Substitutions in a minibinder against a DUF2285 domain-containing protein

The target is a DUF2285 domain-containing protein from Hyphomicrobiales.

Target sequence: MPKQPNSHIANAAPTSSVPTGYDEDRMLTYIRLLDASAEGTDWREVARIVLHIDPEREPERAFRAWATHLARARWMTRKRNELRQLHDEWWG

Starting binder sequence: SVEEQRRQVSSLISRLSKVRPKIAKAVGEYLPEKIRQVKTPAQMATVDSMIKALEYLVESVEALN

Here is the predicted structure of the unmutated complex.
Amino acid sequence: MPKQPNSHIANAAPTSSVPTGYDEDRMLTYIRLLDASAEGTDWREVARIVLHIDPEREPERAFRAWATHLARARWMTRKRNELRQLHDEWWG
Amino acid sequence: SVEEQRRQVSSLISRLSKVRPKIAKAVGEYLPEKIRQVKTPAQMATVDSMIKALEYLVESVEALN
Repeated sequence: MPKQPNSHIANAAPTSSVPTGYDEDRMLTYIRLLDASAEGTDWREVARIVLHIDPEREPERAFRAWATHLARARWMTRKRNELRQLHDEWWG
Repeated sequence: SVEEQRRQVSSLISRLSKVRPKIAKAVGEYLPEKIRQVKTPAQMATVDSMIKALEYLVESVEALN
């Protein structure tokens, strides 16, 4: 069950090809996901602390939210690199 | 370098604050502290990935205005 009103994490991150208003509001969340992933933090702990989803009560929801939001954060990082590569090739 | 990361983040936070001040405040309370904690190349690479994601957001938001 979603927690009211302190739970703002969607069950799955957006798949839009551009950042959305949701992504703007979750920028710090994405940064914290990248941080935790780099440190090798267990996804259950990340879901509990960063996403505020109890992985023991809602394991499928917690995993999906963690996996999709982490993927979204990584996509934003890759998209910036992709745009830089195209820019360098065009101007270089 | 950590100094370059500091400059990039400061610039990005300043730019973001003009169009999304609440988000800029939240990131500005977290990301500079992470940069201060960098001691290894792996930690530097992690912070670089955070900066790239932030940079993409800032550019995207600025393009709307």

All complexes described here are modeled, and the binding outcomes drawn from them are predictions, not measurements.

The first step changes M to W at position 50, in helix 3 of the starting binder, and predicted affinity decreases sharply. M50 lies against target I31, L34 and D35. Tryptophan keeps the first two but loses D35, and binder L31 replaces binder V27 against target I31. The rearrangement suggests that a rigid double ring fits poorly where a flexible chain sat. The starting design remains the template, the best design so far, on which each substitution is made.

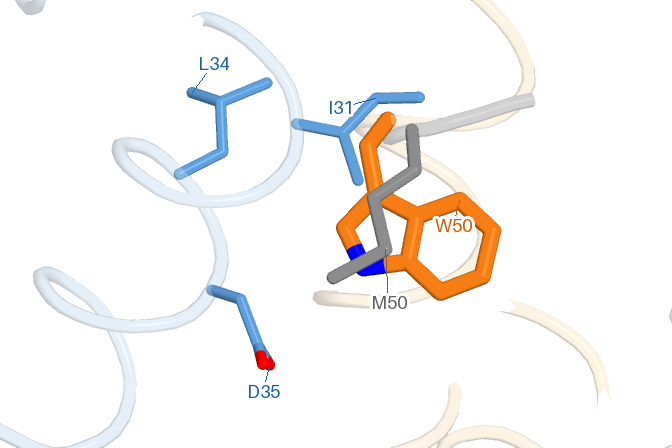
M to W at binder position 50, with the old side chain in gray, the new one in orange and target I31, L34 and D35 in blue. These views use one predicted model apiece and draw its polar contacts as dashes; the text follows the consensus of the predictions, so the two can differ.

Substituting L to Y at position 57, also in helix 3, is computed to be highly unfavorable. The leucine contacts target E24, M27 and M76, whereas the tyrosine variant cannot be placed on the target with confidence. A larger ring with a polar hydroxyl may not fit beside the two methionines.

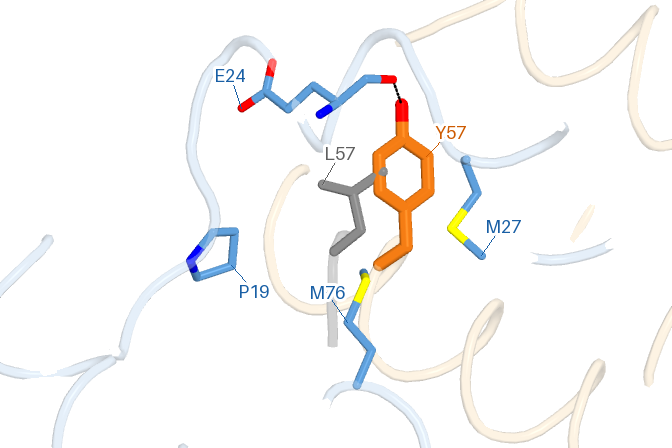
L to Y at binder position 57, with target P19, E24, M27 and M76.

The next step, M to Y at position 50, is expected to hurt considerably. No reliable binding arrangement emerges to compare with the methionine's packing on target I31, L34 and D35. Together with the tryptophan result, this suggests that the site accommodates aromatic bulk poorly.

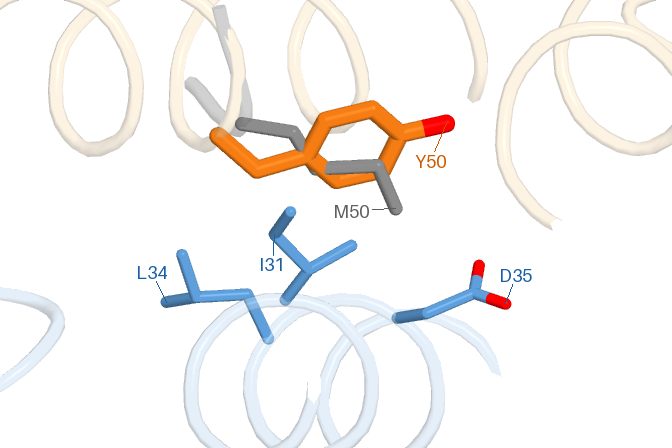
M to Y at binder position 50, with target I31, L34 and D35.

Changing Y to D at position 56, in helix 3, is predicted to be very harmful. The tyrosine spreads across target P19, W75, M76 and K79. With aspartate, the binder sits differently on the target, and the new residue only grazes target A71. A short, charged side chain is probably costly to bury against this largely nonpolar patch.

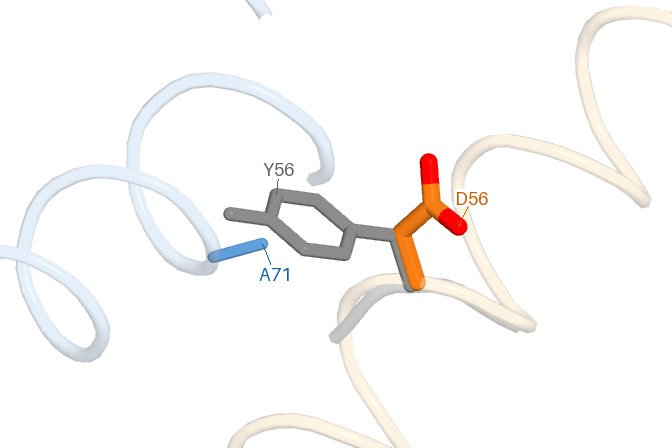
Y to D at binder position 56, with the old binder overlaid on the new pose and target A71 drawn.

With M to A at position 50, the design is far inferior by the score. Alanine reaches only target I31, giving up L34 and D35, and binder A53 loses its packing on target M76. Shrinking this side chain thus fares poorly, as enlarging it does, which implies that methionine supplies both the reach and the shape the site requires.

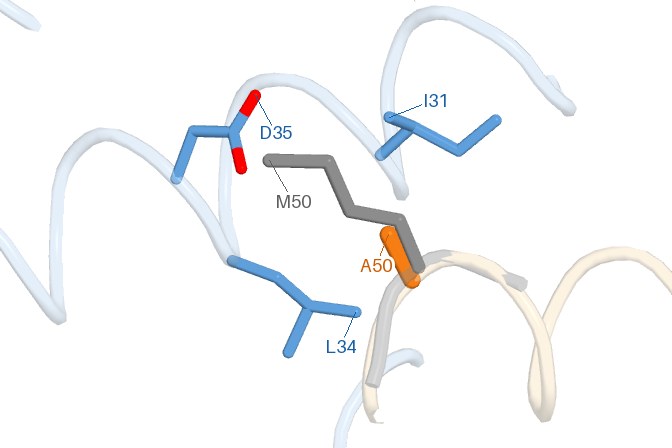
M to A at binder position 50, with target I31, L34 and D35.

For S to L at position 60, late in helix 3, predicted affinity decreases steeply. Both residues rest on P19 in a target loop, but the surroundings shift. Binder I23 and L57 lose target E24, while binder L16 and I23 gain target M27. The larger side chain may nudge the binder out of register, although the contacts do not establish a cause.

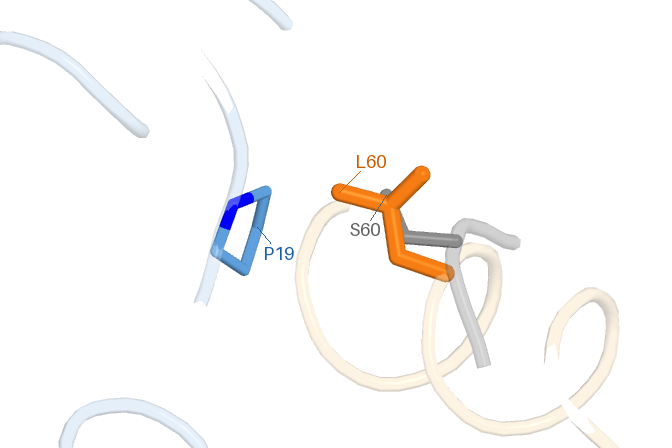
S to L at binder position 60, with target P19.

The substitution E to D at position 59, in helix 3, is computed to be highly favorable. E59 forms a salt bridge with target R80, which the aspartate, one methylene shorter, scarcely reaches, so the local contact does not explain the gain. Elsewhere, binder L16 meets target M27, binder R20 adds a salt bridge to target D25, and binder I23 moves from target E24 to D25. Binder K52 is also no longer close to the like charge of target R84, though binder A53 loosens from target M76. The benefit may come from this broader settling of the interface. The D59 variant becomes the template.

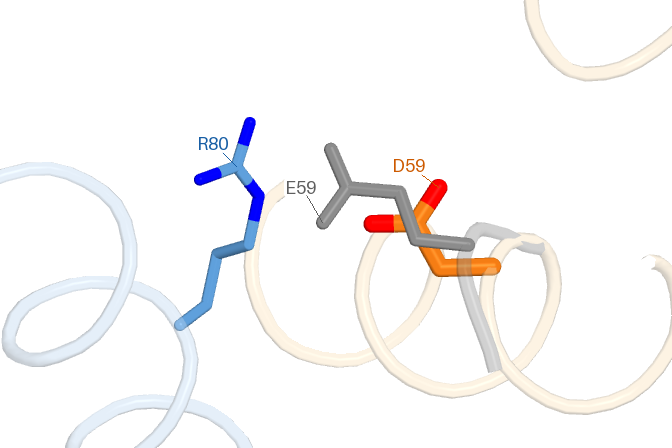
E to D at binder position 59, with target R80.

On this template, L to M at position 57 is expected to hurt. L57 now contacts target P19, D23, M27 and M76, and methionine retains all four while adding E24. However, binder L54 and V58 come away from target M27, and binder S60 loses a hydrogen bond to target E24. The compact, branched leucine appears to support its neighbors better than a longer chain of similar polarity.

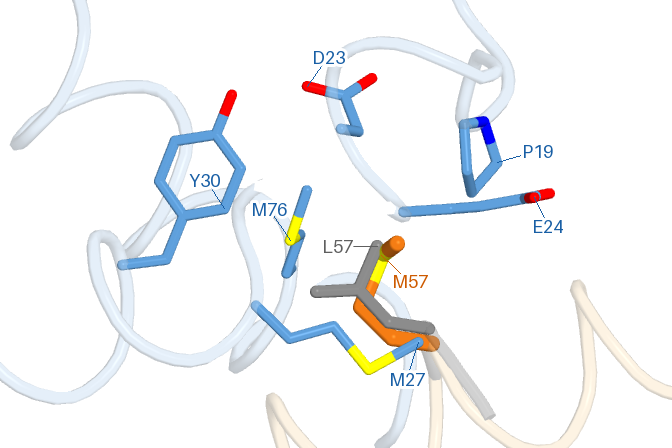
L to M at binder position 57, with target P19, D23, E24, M27, Y30 and M76.

A step from A to W at position 53, in helix 3, is predicted to be severely harmful. The alanine makes only glancing contact with target L34, A73, M76 and T77, which suggests some spare room. The tryptophan variant yields no dependable model of the complex, plausibly because its indole exceeds that room.

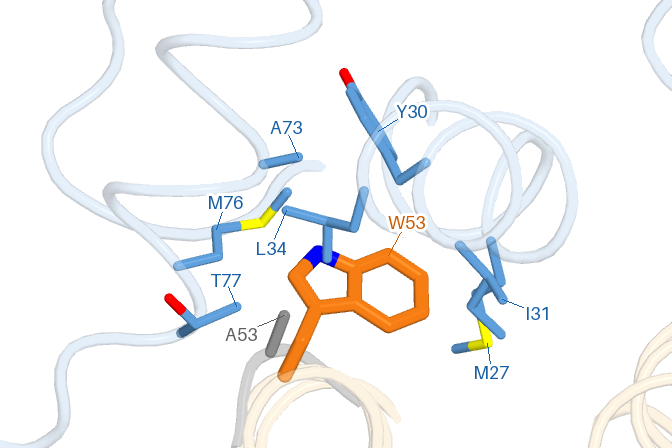
A to W at binder position 53, with target residues including L34, A73, M76 and T77.

The variant with V to I at position 61, near the end of helix 3, is inferior by the score. Either side chain sits against target E24, but with isoleucine, binder V58 loses target M27 and binder S60 loses its hydrogen bond to target E24. One extra carbon may be enough to disturb this end of the helix.

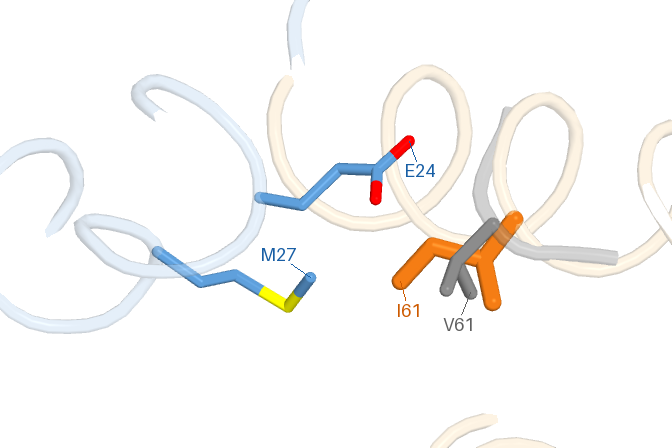
V to I at binder position 61, with target E24 and M27.

When the substitution is V to K at position 61, predicted affinity also decreases. Lysine keeps the contact with target E24 and adds a salt bridge to it. Although other contacts form too, binder L16 and I23 leave target M27, and binder K34 stops packing against target D35. The new charge pair apparently does not repay these shifts, and both results here are consistent with a preference for the smaller valine.

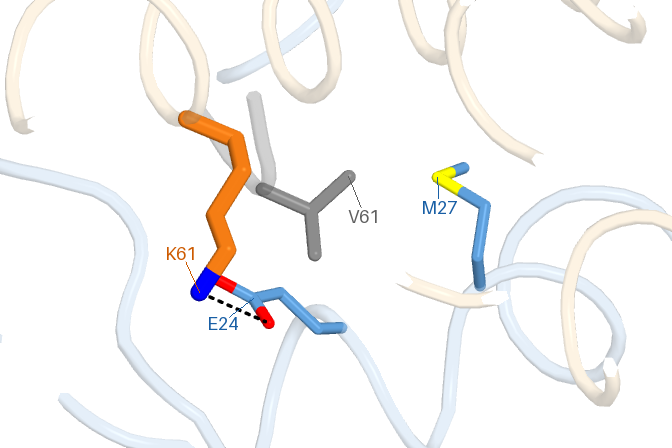
V to K at binder position 61, with target E24 and M27.

Changing Y to Q at position 56 is predicted to be harmless, with no clear gain. The template's tyrosine covers target P19, W75, M76, K79 and L83, while glutamine touches only M76. Binder S49 also loses its backbone hydrogen bond with target T77, and binder V61 gains one with target E24. The contacts do not explain why so much packing is dispensable. Comparison with aspartate suggests that the earlier penalty reflects that residue's charge or shortness more than the missing ring. The template keeps Y56.

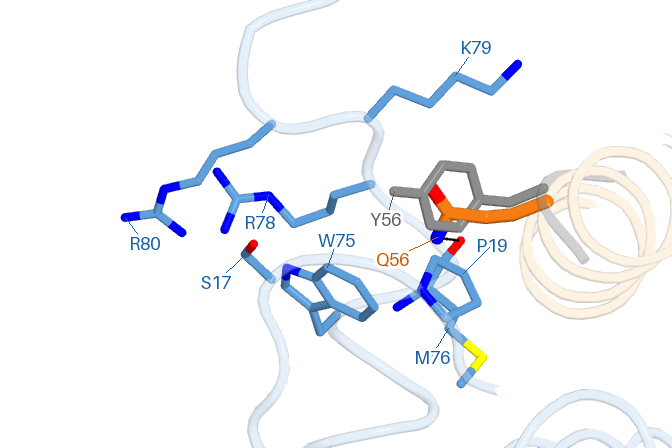
Y to Q at binder position 56, with target residues including P19, W75, M76 and K79.

With A to L at position 53, predicted affinity is essentially unchanged. Leucine packs against target Y30, L34, A73 and M76, a surface that alanine hardly reaches. In exchange, binder M50 loses target L34, binder L54 loses target M27, and binder R20 loses its salt bridge to target E24. Gains and losses seem to cancel, so the site tolerates leucine, unlike tryptophan, without rewarding it. A53 stays in the template.

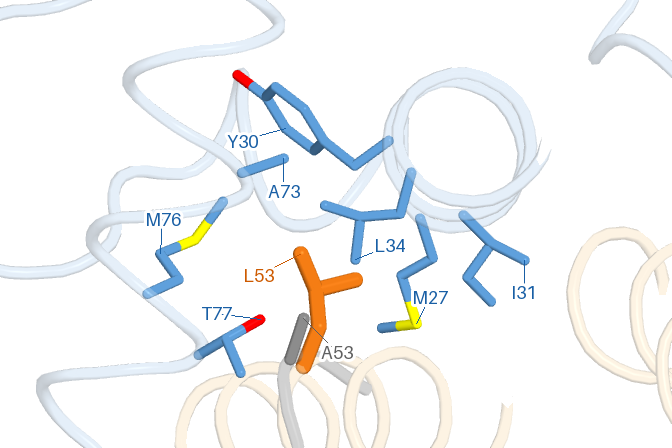
A to L at binder position 53, with target residues including Y30, L34, A73 and M76.

The next substitution, K to A at position 52 in helix 3, is expected to help. The lysine lies along target T77, R80 and N81 and forms a hydrogen bond to N81. Alanine gives up N81 but still contacts the other two, and binder D59 now forms a salt bridge with target R80. Removing a positive charge from beside this arginine-bearing stretch probably eases repulsion and may free R80 to pair with the aspartate. A52 is carried forward with D59 in the new template.

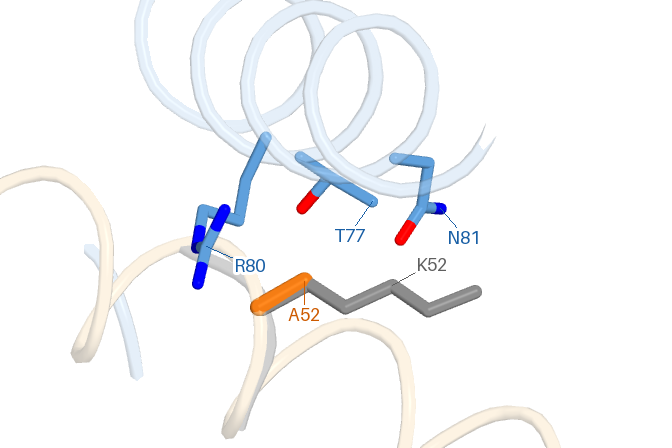
K to A at binder position 52, with target T77, R80 and N81.

In binder helix 2, Y to R at position 30 is computed to be unfavorable. The tyrosine lies across target L28, I31 and R32 and forms a hydrogen bond to target D35. Arginine loses both I31 and the hydrogen bond, and it brings a positive charge close to target R32. The salt bridge from binder R20 to target D25 also disappears. Repulsion and reduced nonpolar packing are both likely contributors.

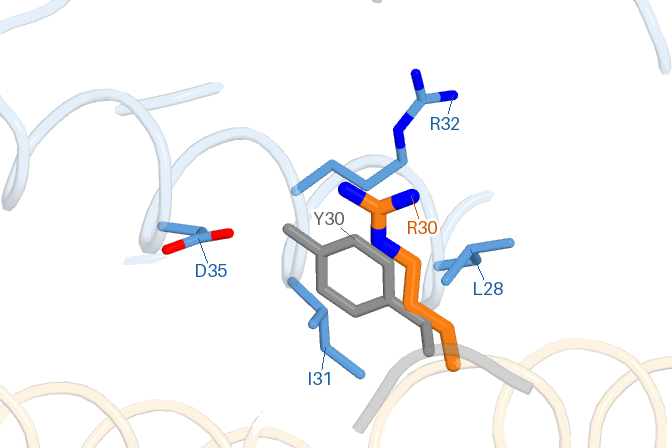
Y to R at binder position 30, with target L28, I31, R32 and D35.

Substituting L to Y at position 54, in helix 3, gives a design that is inferior by the score. Both side chains contact target M27 and I31, so the direct contacts offer little explanation. Binder R20 does lose its salt bridge with target E24, which hints that making room for the ring carries a cost elsewhere.

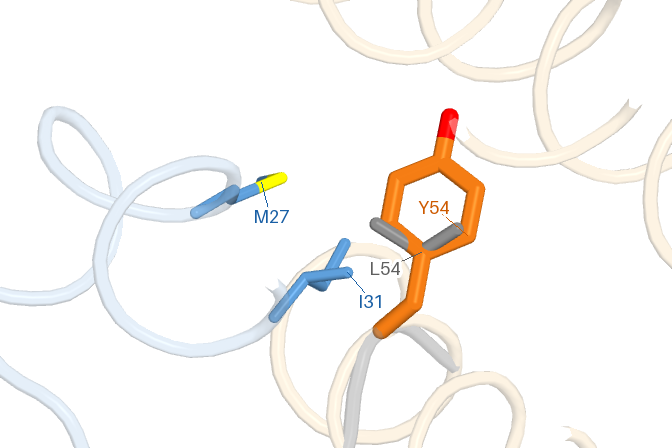
L to Y at binder position 54, with target M27 and I31.

For M to H at position 50, predicted affinity decreases greatly. Histidine touches the same target residues as methionine, namely I31, L34 and D35. Packing is nevertheless lost between binder K34 and target D35, binder L54 and target I31, and binder V58 and target M27. As tryptophan, tyrosine and alanine also fare poorly, the site seems to need a long, flexible, nonpolar chain, and merely reaching the same partners is not enough.

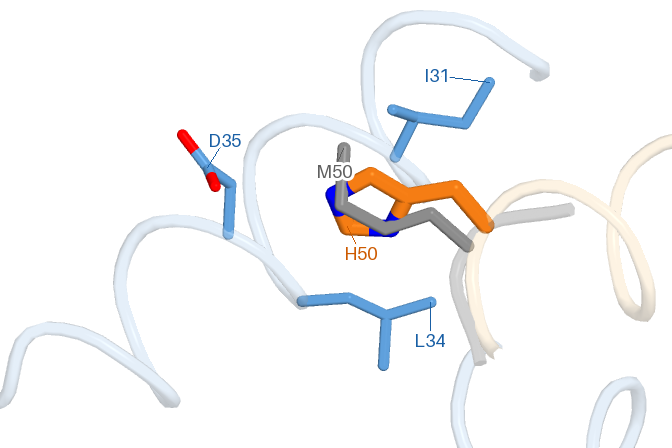
M to H at binder position 50, with target I31, L34 and D35.

The step from E to D at position 55, in helix 3, is computed to be neutral. Both acids lie against target R80 and form a salt bridge with it, and no other contact changes. The charge pair appears to tolerate either chain length. The template retains E55.

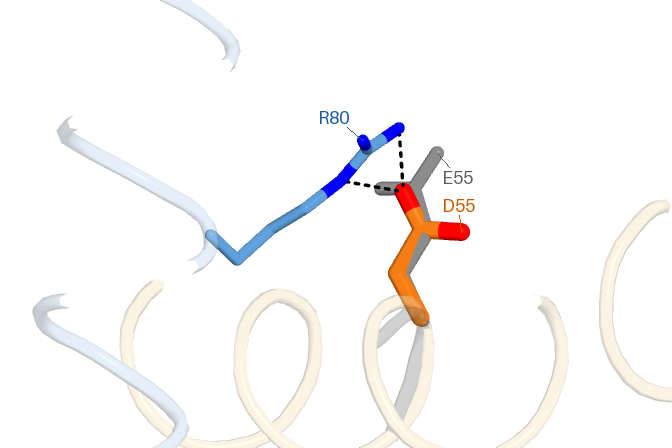
E to D at binder position 55, with target R80.

Changing L to R at position 57 is expected to hurt badly. Leucine nestles among target P19, D23, M27 and M76, while the placement of the arginine variant is too uncertain to interpret. Despite the acidic residues nearby, a long, charged side chain probably suits the two methionines poorly, in keeping with the preference for leucine over tyrosine and methionine.

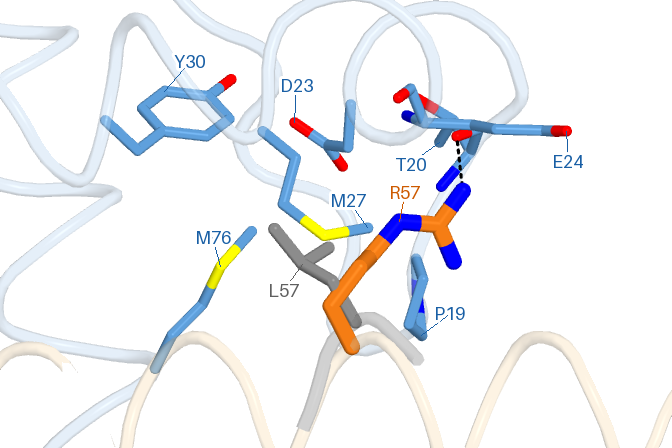
L to R at binder position 57, with target residues including P19, D23, E24, M27 and M76.

The best design overall carries two substitutions, E to D at position 59 and K to A at position 52. It is far superior to the starting design by the score, and its interface is predicted with confidence.

Final binder sequence: SVEEQRRQVSSLISRLSKVRPKIAKAVGEYLPEKIRQVKTPAQMATVDSMIAALEYLVDSVEALN

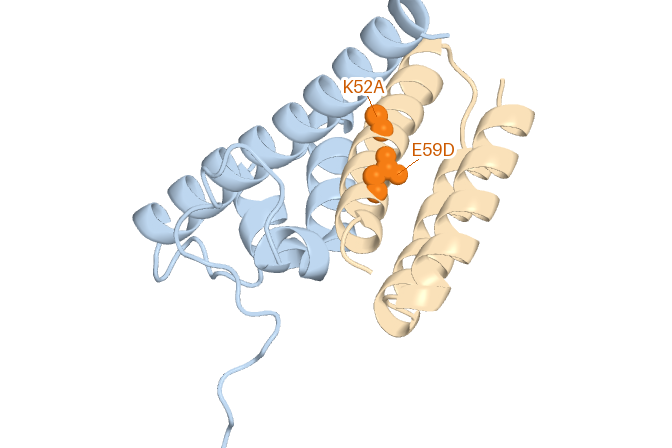
The whole final complex, with the target in pale blue, the binder in pale orange and the substituted side chains A52 and D59 as orange spheres.

The predictions favor a binder with an aliphatic core laid against target M27, I31, L34 and M76. That means methionine at binder position 50 and leucine at 54 and 57, with 50 and 57 especially sensitive to replacement. Binder Y30 borders this core, combining ring packing with a hydrogen bond to target D35. Around it, the modeled charges are complementary: binder R20 pairs with target E24 and D25, binder K34 with target D35 and E39, and binder E55 and D59 with target R80. Near that arginine, the predictions prefer aspartate to glutamate at binder position 59 and alanine to lysine at 52.

There is latitude at binder position 53 for alanine or leucine, at 55 for either acid, and at 56 for tyrosine or glutamine. The predictions argue against aromatic rings at 50, 54 and 57, tryptophan at 53, alanine at 50, aspartate at 56 and arginine at 30 or 57. They also favor keeping the small serine at 60 and valine at 61, even where a longer side chain offers an extra salt bridge.